The target is the endoribonuclease YbeY from Alphaproteobacteria.

Target sequence: MIHVELTCEEPWDDSADWEKLTLAAARAAVSRTPHGELLTTPAHVEVSVRLTSDDEVHALNLKYRGKDKSTNVLSFPMVQPDLIDTVTQNSDDGEVLLGDIVLAHGVCVAEAAERGITVEQHLSHLMVHGTLHLLGYNHGTDEEGDAMEEIERAALSDLGIADPYLIREE

Starting binder: QLKFDPNDEDIREYSWLLEALAYRAAPGQEELIKEIIHQPARVERQKEKAEESGSEEDWEEFLRLLKEWIRLQKKLRREAKEAAAQ

This is the structural model for those sequences.
């Protein structure tokens, strides 16, 4: 089954149940992909989530992506997309790490405010987005981006969250 | 500080995975990452070979390489967790 290992650093606080929220978002994302068996497998399929500061994400973005600025989310997939199901079926101890998702508090709060939504709603979207990246989805072409957004909309609808792409108009 | 041959095709093709390994790694795991660095490409090449041949021997070799890849990832993760807990 899909599990989230949450590390929560300052300035993230106890204002919400971030573990429950990130788990629900990760499972919703998976349920809308061909990898739905990850939700019912006896294997322990882990998504590692780090809620942290803009300074830490800035440092990671510079170190690993060459960009001297913070961003909202970074993803570090650990499994080749075509092998995800095979790895979960052939793990001797039943444990698999899909990868890491790292989220910046200040960027997330600012973007939520800009869009007129809650931090919880925006974090749920970023978690869906990051989980899809761990599964090998990307937006390198318009078609890939449209397909990924369609999955995101469906996953967020399952969570009771409004379509995030209706608010990207300026 | 890990340094990779920029001309190695396996490194370029799987650079996203090497970044994830480097992000997850604890200090002192450079030798483990060097063991891992070519496994993604080896697993995928053997998968293609087994799909083309259909032979039981080629599929057994694919599973052996896949399980070694899984084992090395778990070793890296386990050691990194132990270092963080101390």
């Amino acid at each position: 089954m899909i599990h989230v290992e949450l590390t929560c650093e300052e300035p993230w606080d106890d204002s919400a149940d971030w573990e429950k929220l990130t788990l629900a978002a990760a499972r919703a994302a998976v349920s809308r992909t061909p990898h739905g068996e990850l939700l019912t497998t006896p294997a322990h399929v882990e998504v590692s989530v780090r809620l942290t500061s803009d300074d830490e994400v800035h440092a990671l973005n510079l170190k690993y992506r060459g960009k001297d600025k913070s961003t909202n989310v970074l993803s570090f997939p650990m499994v080749q997309p075509d092998l995800i199901d095979t790895v979960t079926q052939n793990s001797d101890d039943g444990e698999v790490l899909l990868g890491d998702i790292v989220l910046a508090h200040g960027v997330c709060v600012a973007e939520a405010a800009e869009r007129g939504i809650t931090v919880e709603q925006h974090l749920s979207h970023l978690m869906v987005h990051g989980t899809l990246h761990l599964l090998g989805y990307n937006h390198g072409t318009d078609e890939e981006g449209d397909a990924m957004e369609e999955i995101e909309r469906a996953a967020l609808s399952d969570l009771g969250i409004a379509d995030p792409y209706l608010i990207r108009e300026e | 500080q890990l340094k990779f041959d920029p001309n190695d095709e396996d490194i370029r093709e799987y650079s996203w995975l090497l970044e994830a390994l480097a992000y997850r790694a604890a200090p002192g795991q450079e030798e483990l990452i060097k063991e891992i660095i070519h496994q993604p490409a080896r697993v995928e090449r053997q998968k293609e070979k087994a799909e083309e041949s259909g032979s039981e021997e080629d599929w057994e070799e694919f599973l052996r390489l896949l399980k070694e890849w899984i084992r090395l990832q778990k070793k890296l993760r386990r050691e990194a967790k132990e270092a963080a807990a101390q």

All structures and binding changes described here are computational predictions, not measurements.

As a variant of the starting design, A22E/R45E is predicted to bind more strongly. Binder Glu22, in helix 2, keeps the alanine's packing and backbone hydrogen bond with target Tyr64, while position 45, in helix 3, has no lasting contact before or after. The contacts do not explain the gain. Both edits carry forward.

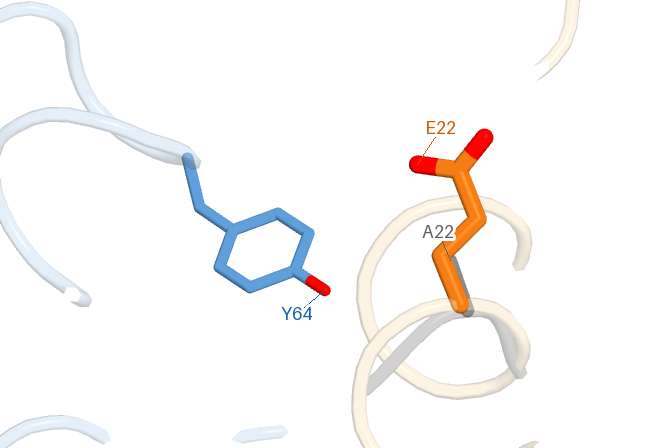
A22E beside target Tyr64, with the old side chain gray, the new one orange and the target blue. Dashes in these pictures mark polar contacts in a single prediction; some don't hold up in repeat predictions, and the text doesn't count them.

Modeling suggests that, with E44L/K47L/I70V, the binder loses affinity. In helix 3, Leu44 removes a like-charge pairing with target Asp82, but Leu47 gives up a salt bridge to that aspartate and only grazes target Leu83. In helix 4, the shorter Val70 no longer reaches target Ser91. These losses may outweigh the relieved repulsion, and the edits are dropped.

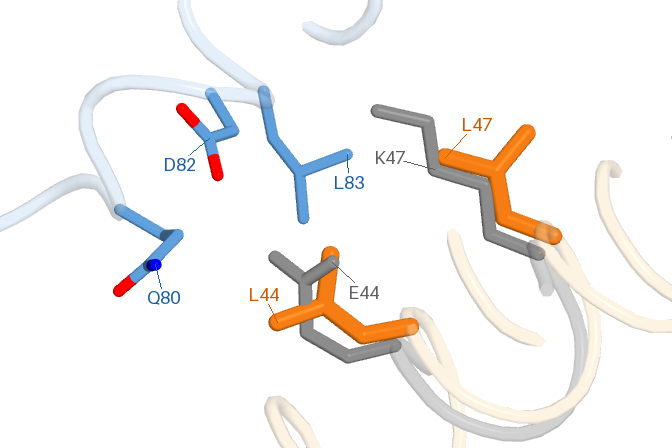
E44L/K47L with target Gln80, Asp82 and Leu83.

Introduced into the best design so far, E19M/E22M is about neutral for predicted binding. Both methionines lie against target Tyr64, as the glutamates do. Binder position 19 loses its salt bridge to target Arg65, which suggests that this pairing is dispensable. Neither edit is kept.

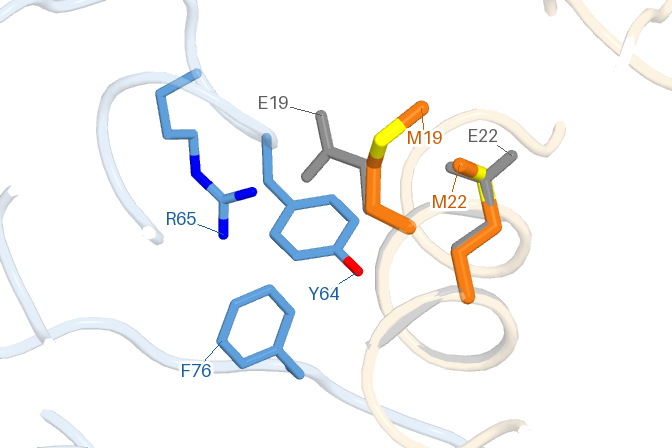
E19M/E22M with target Tyr64, Arg65 and Phe76.

With A20L/L66M/K81Y, computed binding deteriorates sharply. Binder Ala20 sits against target Phe76 and Met78. Leucine there also reaches target Asp100, but binder Leu21 and Tyr23 lose target Met78 and Phe76 respectively, as though the bulk props the helix away. Binder Met66 adds contact with target Leu83, and Tyr81 forfeits a salt bridge to target Glu5. No edit can be blamed alone, and all are discarded.

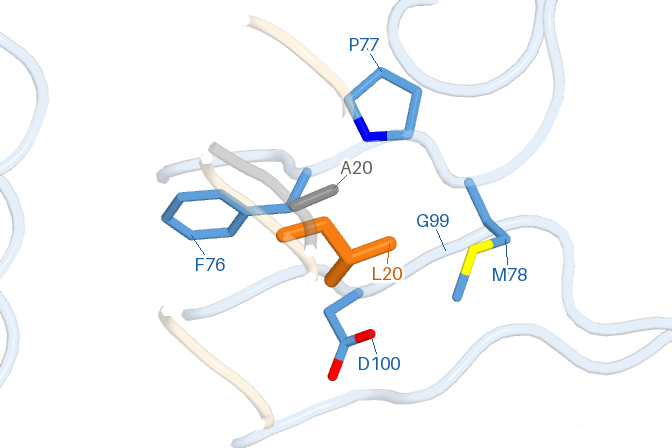
A20L among target Phe76, Pro77, Met78, Gly99 and Asp100.

Following A20P/L66Q, the binder is expected to bind far more weakly. Its Pro20 touches target Pro77 in place of Met78 and, lacking a backbone amide hydrogen, may distort helix 2. Binder Gln66 hydrogen-bonds to target Thr86 and Asn90 but abandons the leucine's packing against target Val87. Polar bonds must compete with water, so they may not repay a lost hydrophobic contact. The design is set aside.

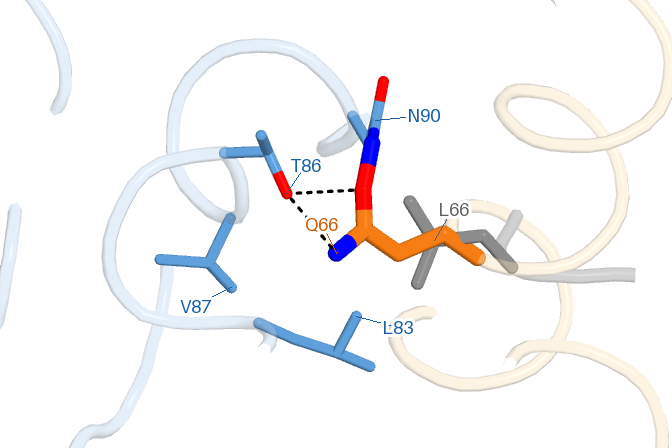
L66Q with target Leu83, Thr86, Val87 and Asn90.

E68K/R77L is predicted to improve binding. In helix 4, Leu77 keeps the arginine's contact with target Leu97 while shedding its salt bridges to target Glu5 and Glu46. A nonpolar side chain may suit this leucine neighbor better, though binder Lys68, which like the glutamate has no stable target contact, could contribute indirectly. Both edits join the best design so far.

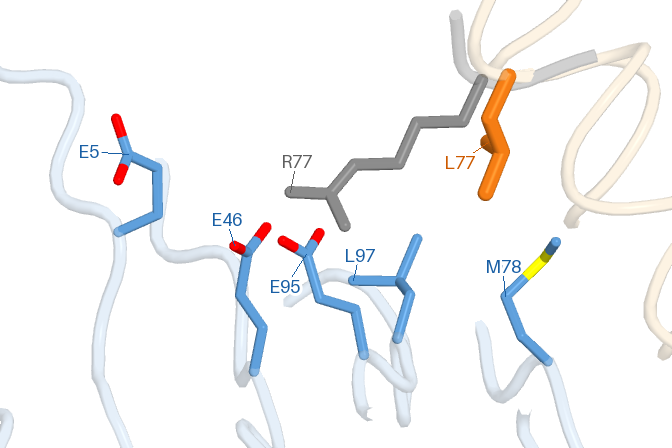
R77L with target Glu5, Glu46, Met78, Glu95 and Leu97.

As a variant of the best design so far, E19Y/R24H is a much weaker binder in the model. The binder shifts, and its Tyr19 leaves target Arg65 for the patch of Leu60, Tyr64, Phe76 and Asp100 that ordinarily seats binder Tyr23. His24 hydrogen-bonds to target Asp100 but lacks the arginine's salt bridge there and its bond to target Ser48. Competition between the tyrosines or loss of the arginine could be responsible. Neither edit stays.

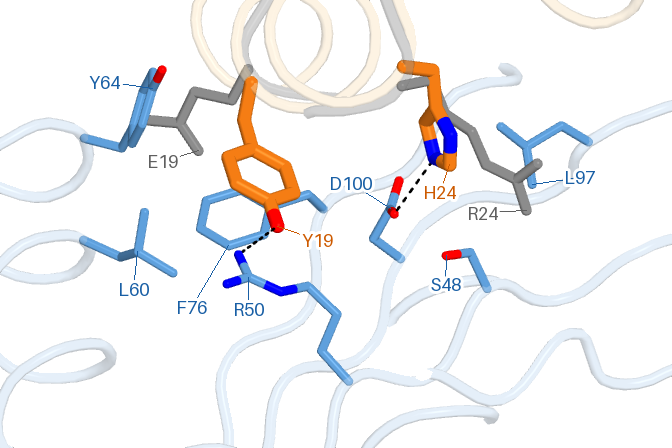
E19Y/R24H, with the old binder laid onto the new pose, near target Ser48, Arg50, Tyr64, Phe76 and Asp100.

Modeling suggests that E22R/Y23F/L66Q costs the binder much of its affinity. Its Phe23 preserves the tyrosine's packing but loses the backbone hydrogen bond to target Tyr64, while Arg22 trades packing on that residue for such a bond. Binder Gln66 again leaves target Val87. Its presence in another large loss casts suspicion on it, without isolating it. The edits are dropped.

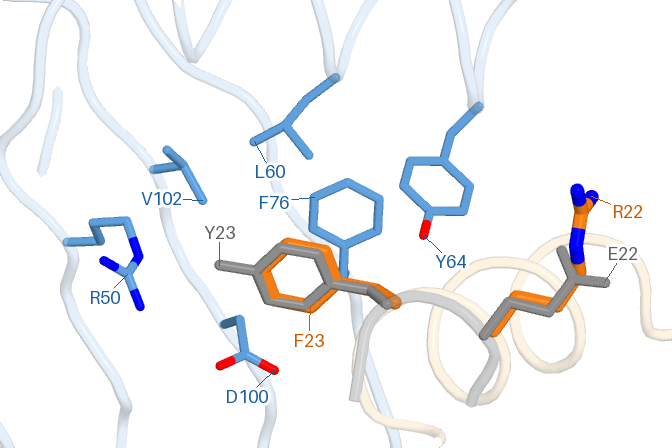
E22R/Y23F with target Leu60, Tyr64, Phe76, Asp100 and Val102.

Introduced into the best design so far, E19T/E22K makes little difference to predicted binding. Binder Thr19 rests against target Tyr64 and Phe76 without the salt bridge to Arg65, and binder Lys22 meets Tyr64 through a backbone hydrogen bond instead of packing. Both positions appear tolerant, but the edits are not adopted.

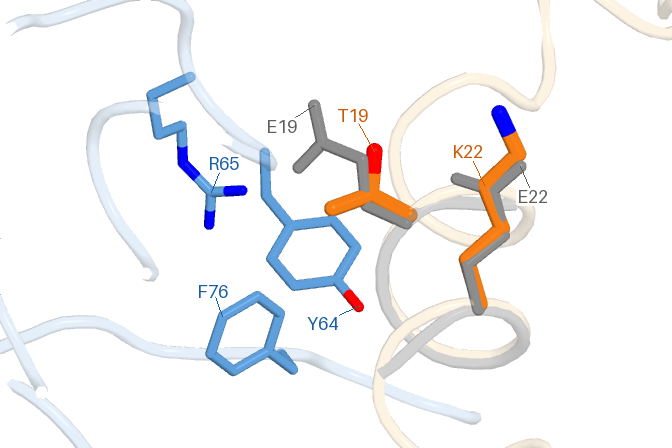
E19T/E22K with target Tyr64, Arg65 and Phe76.

With E22M/E44M, computed binding stays about the same. Binder Met22 remains against target Tyr64. Met44 lies on target Asp82 and Leu83 without the glutamate's repulsion, but binder Lys47 loses its bonds to that aspartate, so gain and loss may cancel. The best design so far stands.

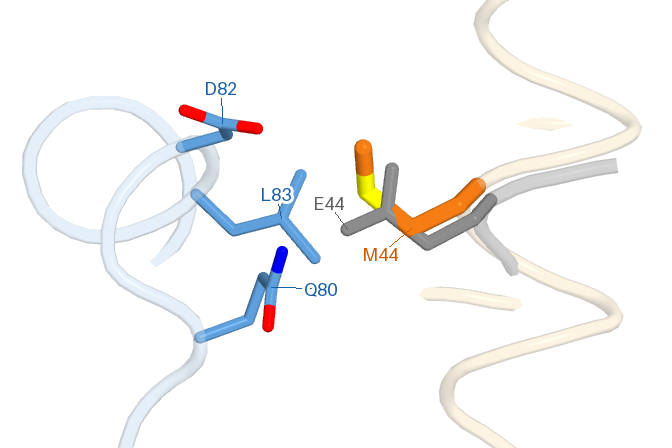
E44M with target Gln80, Asp82 and Leu83.

Following E22Q/R24Y, the binder is expected to bind more weakly. Its Gln22 contacts target Tyr64 just as the tolerated lysine does, which points toward position 24. Tyrosine there lies across target Met78, Leu97 and Asp100 and bonds to the aspartate's backbone, but loses the salt bridge and the bond to target Ser48. This acidic spot seems to prefer arginine's positive charge. Both edits are discarded.

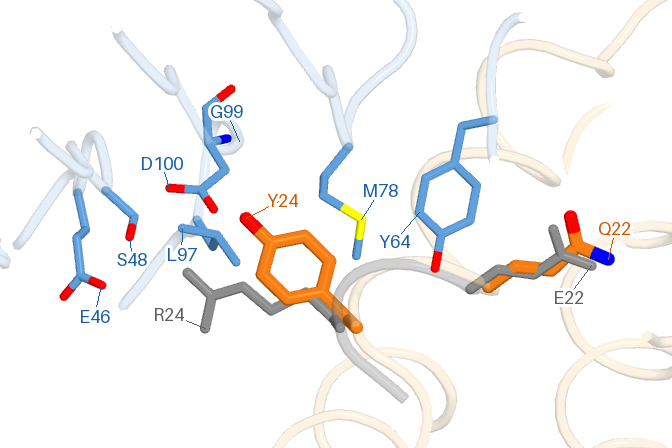
E22Q/R24Y with target Ser48, Tyr64, Met78, Leu97 and Asp100.

K47L/F62T is predicted to impair binding. Binder Leu47 cannot make the lysine's salt bridge or hydrogen bond to target Asp82, and the small Thr62, in helix 4, loses the phenylalanine's hold on target Leu83 and Thr86. Both plausibly loosen the grip on this target helix, and neither is kept.

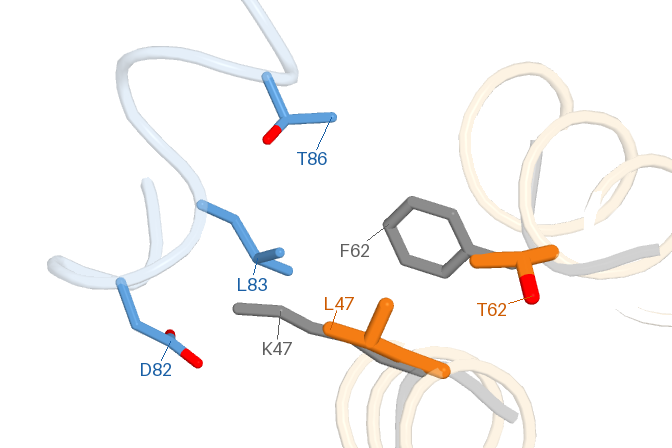
K47L/F62T with target Asp82, Leu83 and Thr86.

As a variant of the best design so far, E19K/E22N/P40H is a stronger binder in the model. Binder Lys19 hydrogen-bonds to the backbone of target Tyr64, despite the like charge of nearby target Arg65. The binder's Asn22 backbone and Gln1 also gain bonds to that tyrosine. In helix 3, His40 settles against target Gln80, which the proline only brushes. These additions may share the credit, and all the edits carry forward.

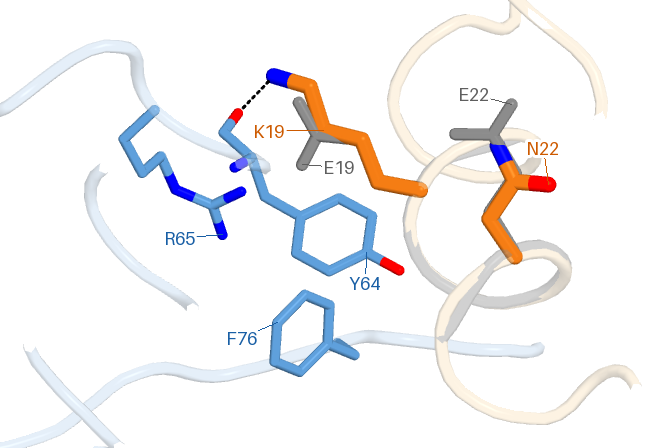
E19K/E22N with target Tyr64, Arg65 and Phe76.

Modeling suggests that, with W69L/Q73L, the binder loses a great deal of affinity. Before the edits, its helix 4 places Trp69 lightly against target Met78, Val79 and Val87, and Gln73 against target Met78. The variant cannot be placed reliably on the target, so no new contacts can explain the loss. It is set aside.

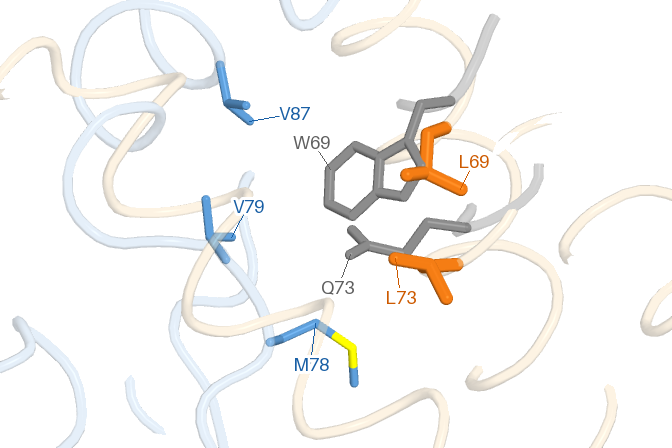
W69L/Q73L laid onto the earlier design's pose, with target Met78, Val79 and Val87.

Introduced into the best design so far, Y23M/L77A is a setback for predicted binding. Binder Met23 still touches target Leu60, Tyr64 and Phe76 but misses Asp100 and Val102, while binder Ala77 falls short of target Leu97. Binder Arg24 also loses its bond to target Ser48. Thinner packing is a likely cause, and the edits are dropped.

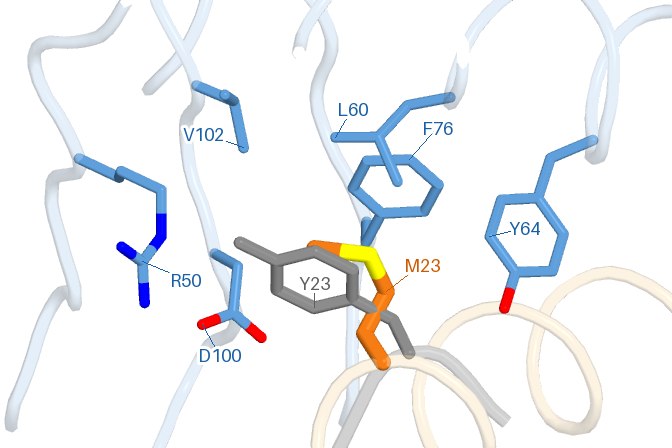
Y23M with target Leu60, Tyr64, Phe76, Asp100 and Val102.

With A20E/Y23N/L77A, computed binding deteriorates severely. No dependable arrangement of the complex emerges, so any explanation rests on the old contacts. Binder Glu20 would push a charge against target Phe76 and Met78, Asn23 would remove a broadly packed ring, and Ala77 would retreat from target Leu97. None is kept.

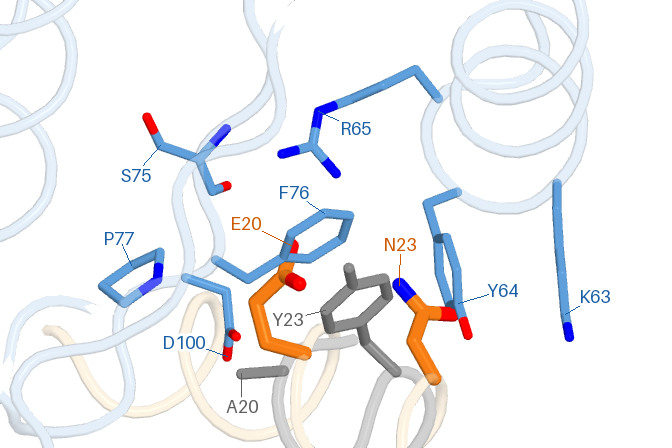
A20E/Y23N laid onto the earlier design's pose, with target Tyr64, Arg65, Phe76, Pro77 and Asp100.

The best design overall carries E19K/A22N/P40H/R45E/E68K/R77L relative to the start and is predicted to bind far better, with a confidently modeled interface.

Final binder: QLKFDPNDEDIREYSWLLKALNYRAAPGQEELIKEIIHQHARVEEQKEKAEESGSEEDWEEFLRLLKKWIRLQKKLLREAKEAAAQ

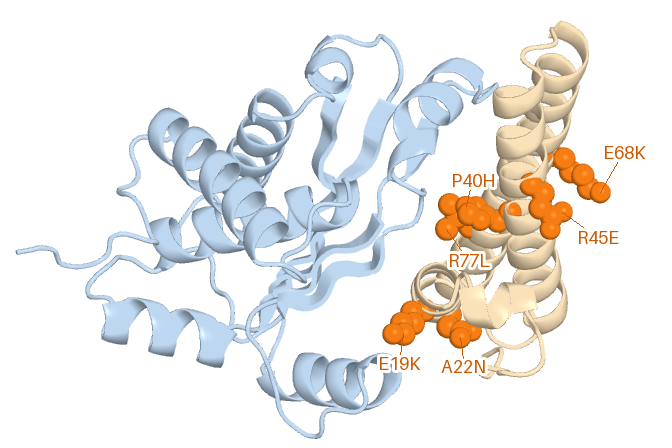
The final complex, with the target pale blue, the binder pale orange and side chains that differ from the start as orange spheres.

The predictions favor a binder whose helix 2 fits closely around target Phe76 and Met78, using Trp16, Leu17, Leu21 and a small Ala20. On that helix they favor an aromatic Tyr23 spanning the target patch from Leu60 to Val102, and a positive Arg24 for target Asp100 and Ser48. Binder positions 19 and 22, beside target Tyr64, accept varied side chains, with lysine and asparagine faring best in company with His40.

Elsewhere on the binder, the favored pattern pairs Lys47 with target Asp82, lays hydrophobic Phe62, Leu66 and Ile70 along target Leu83, Thr86 and Val87, sets Leu77 against target Leu97, and retains Trp69 and Gln73. Because every design combines edits, these individual preferences remain inferences. The predictions argue against bulk, charge or proline at binder position 20, tyrosine at 19, loss of the ring at 23, replacement of Arg24 or Lys47, glutamine at 66, and small side chains at 62 or 77.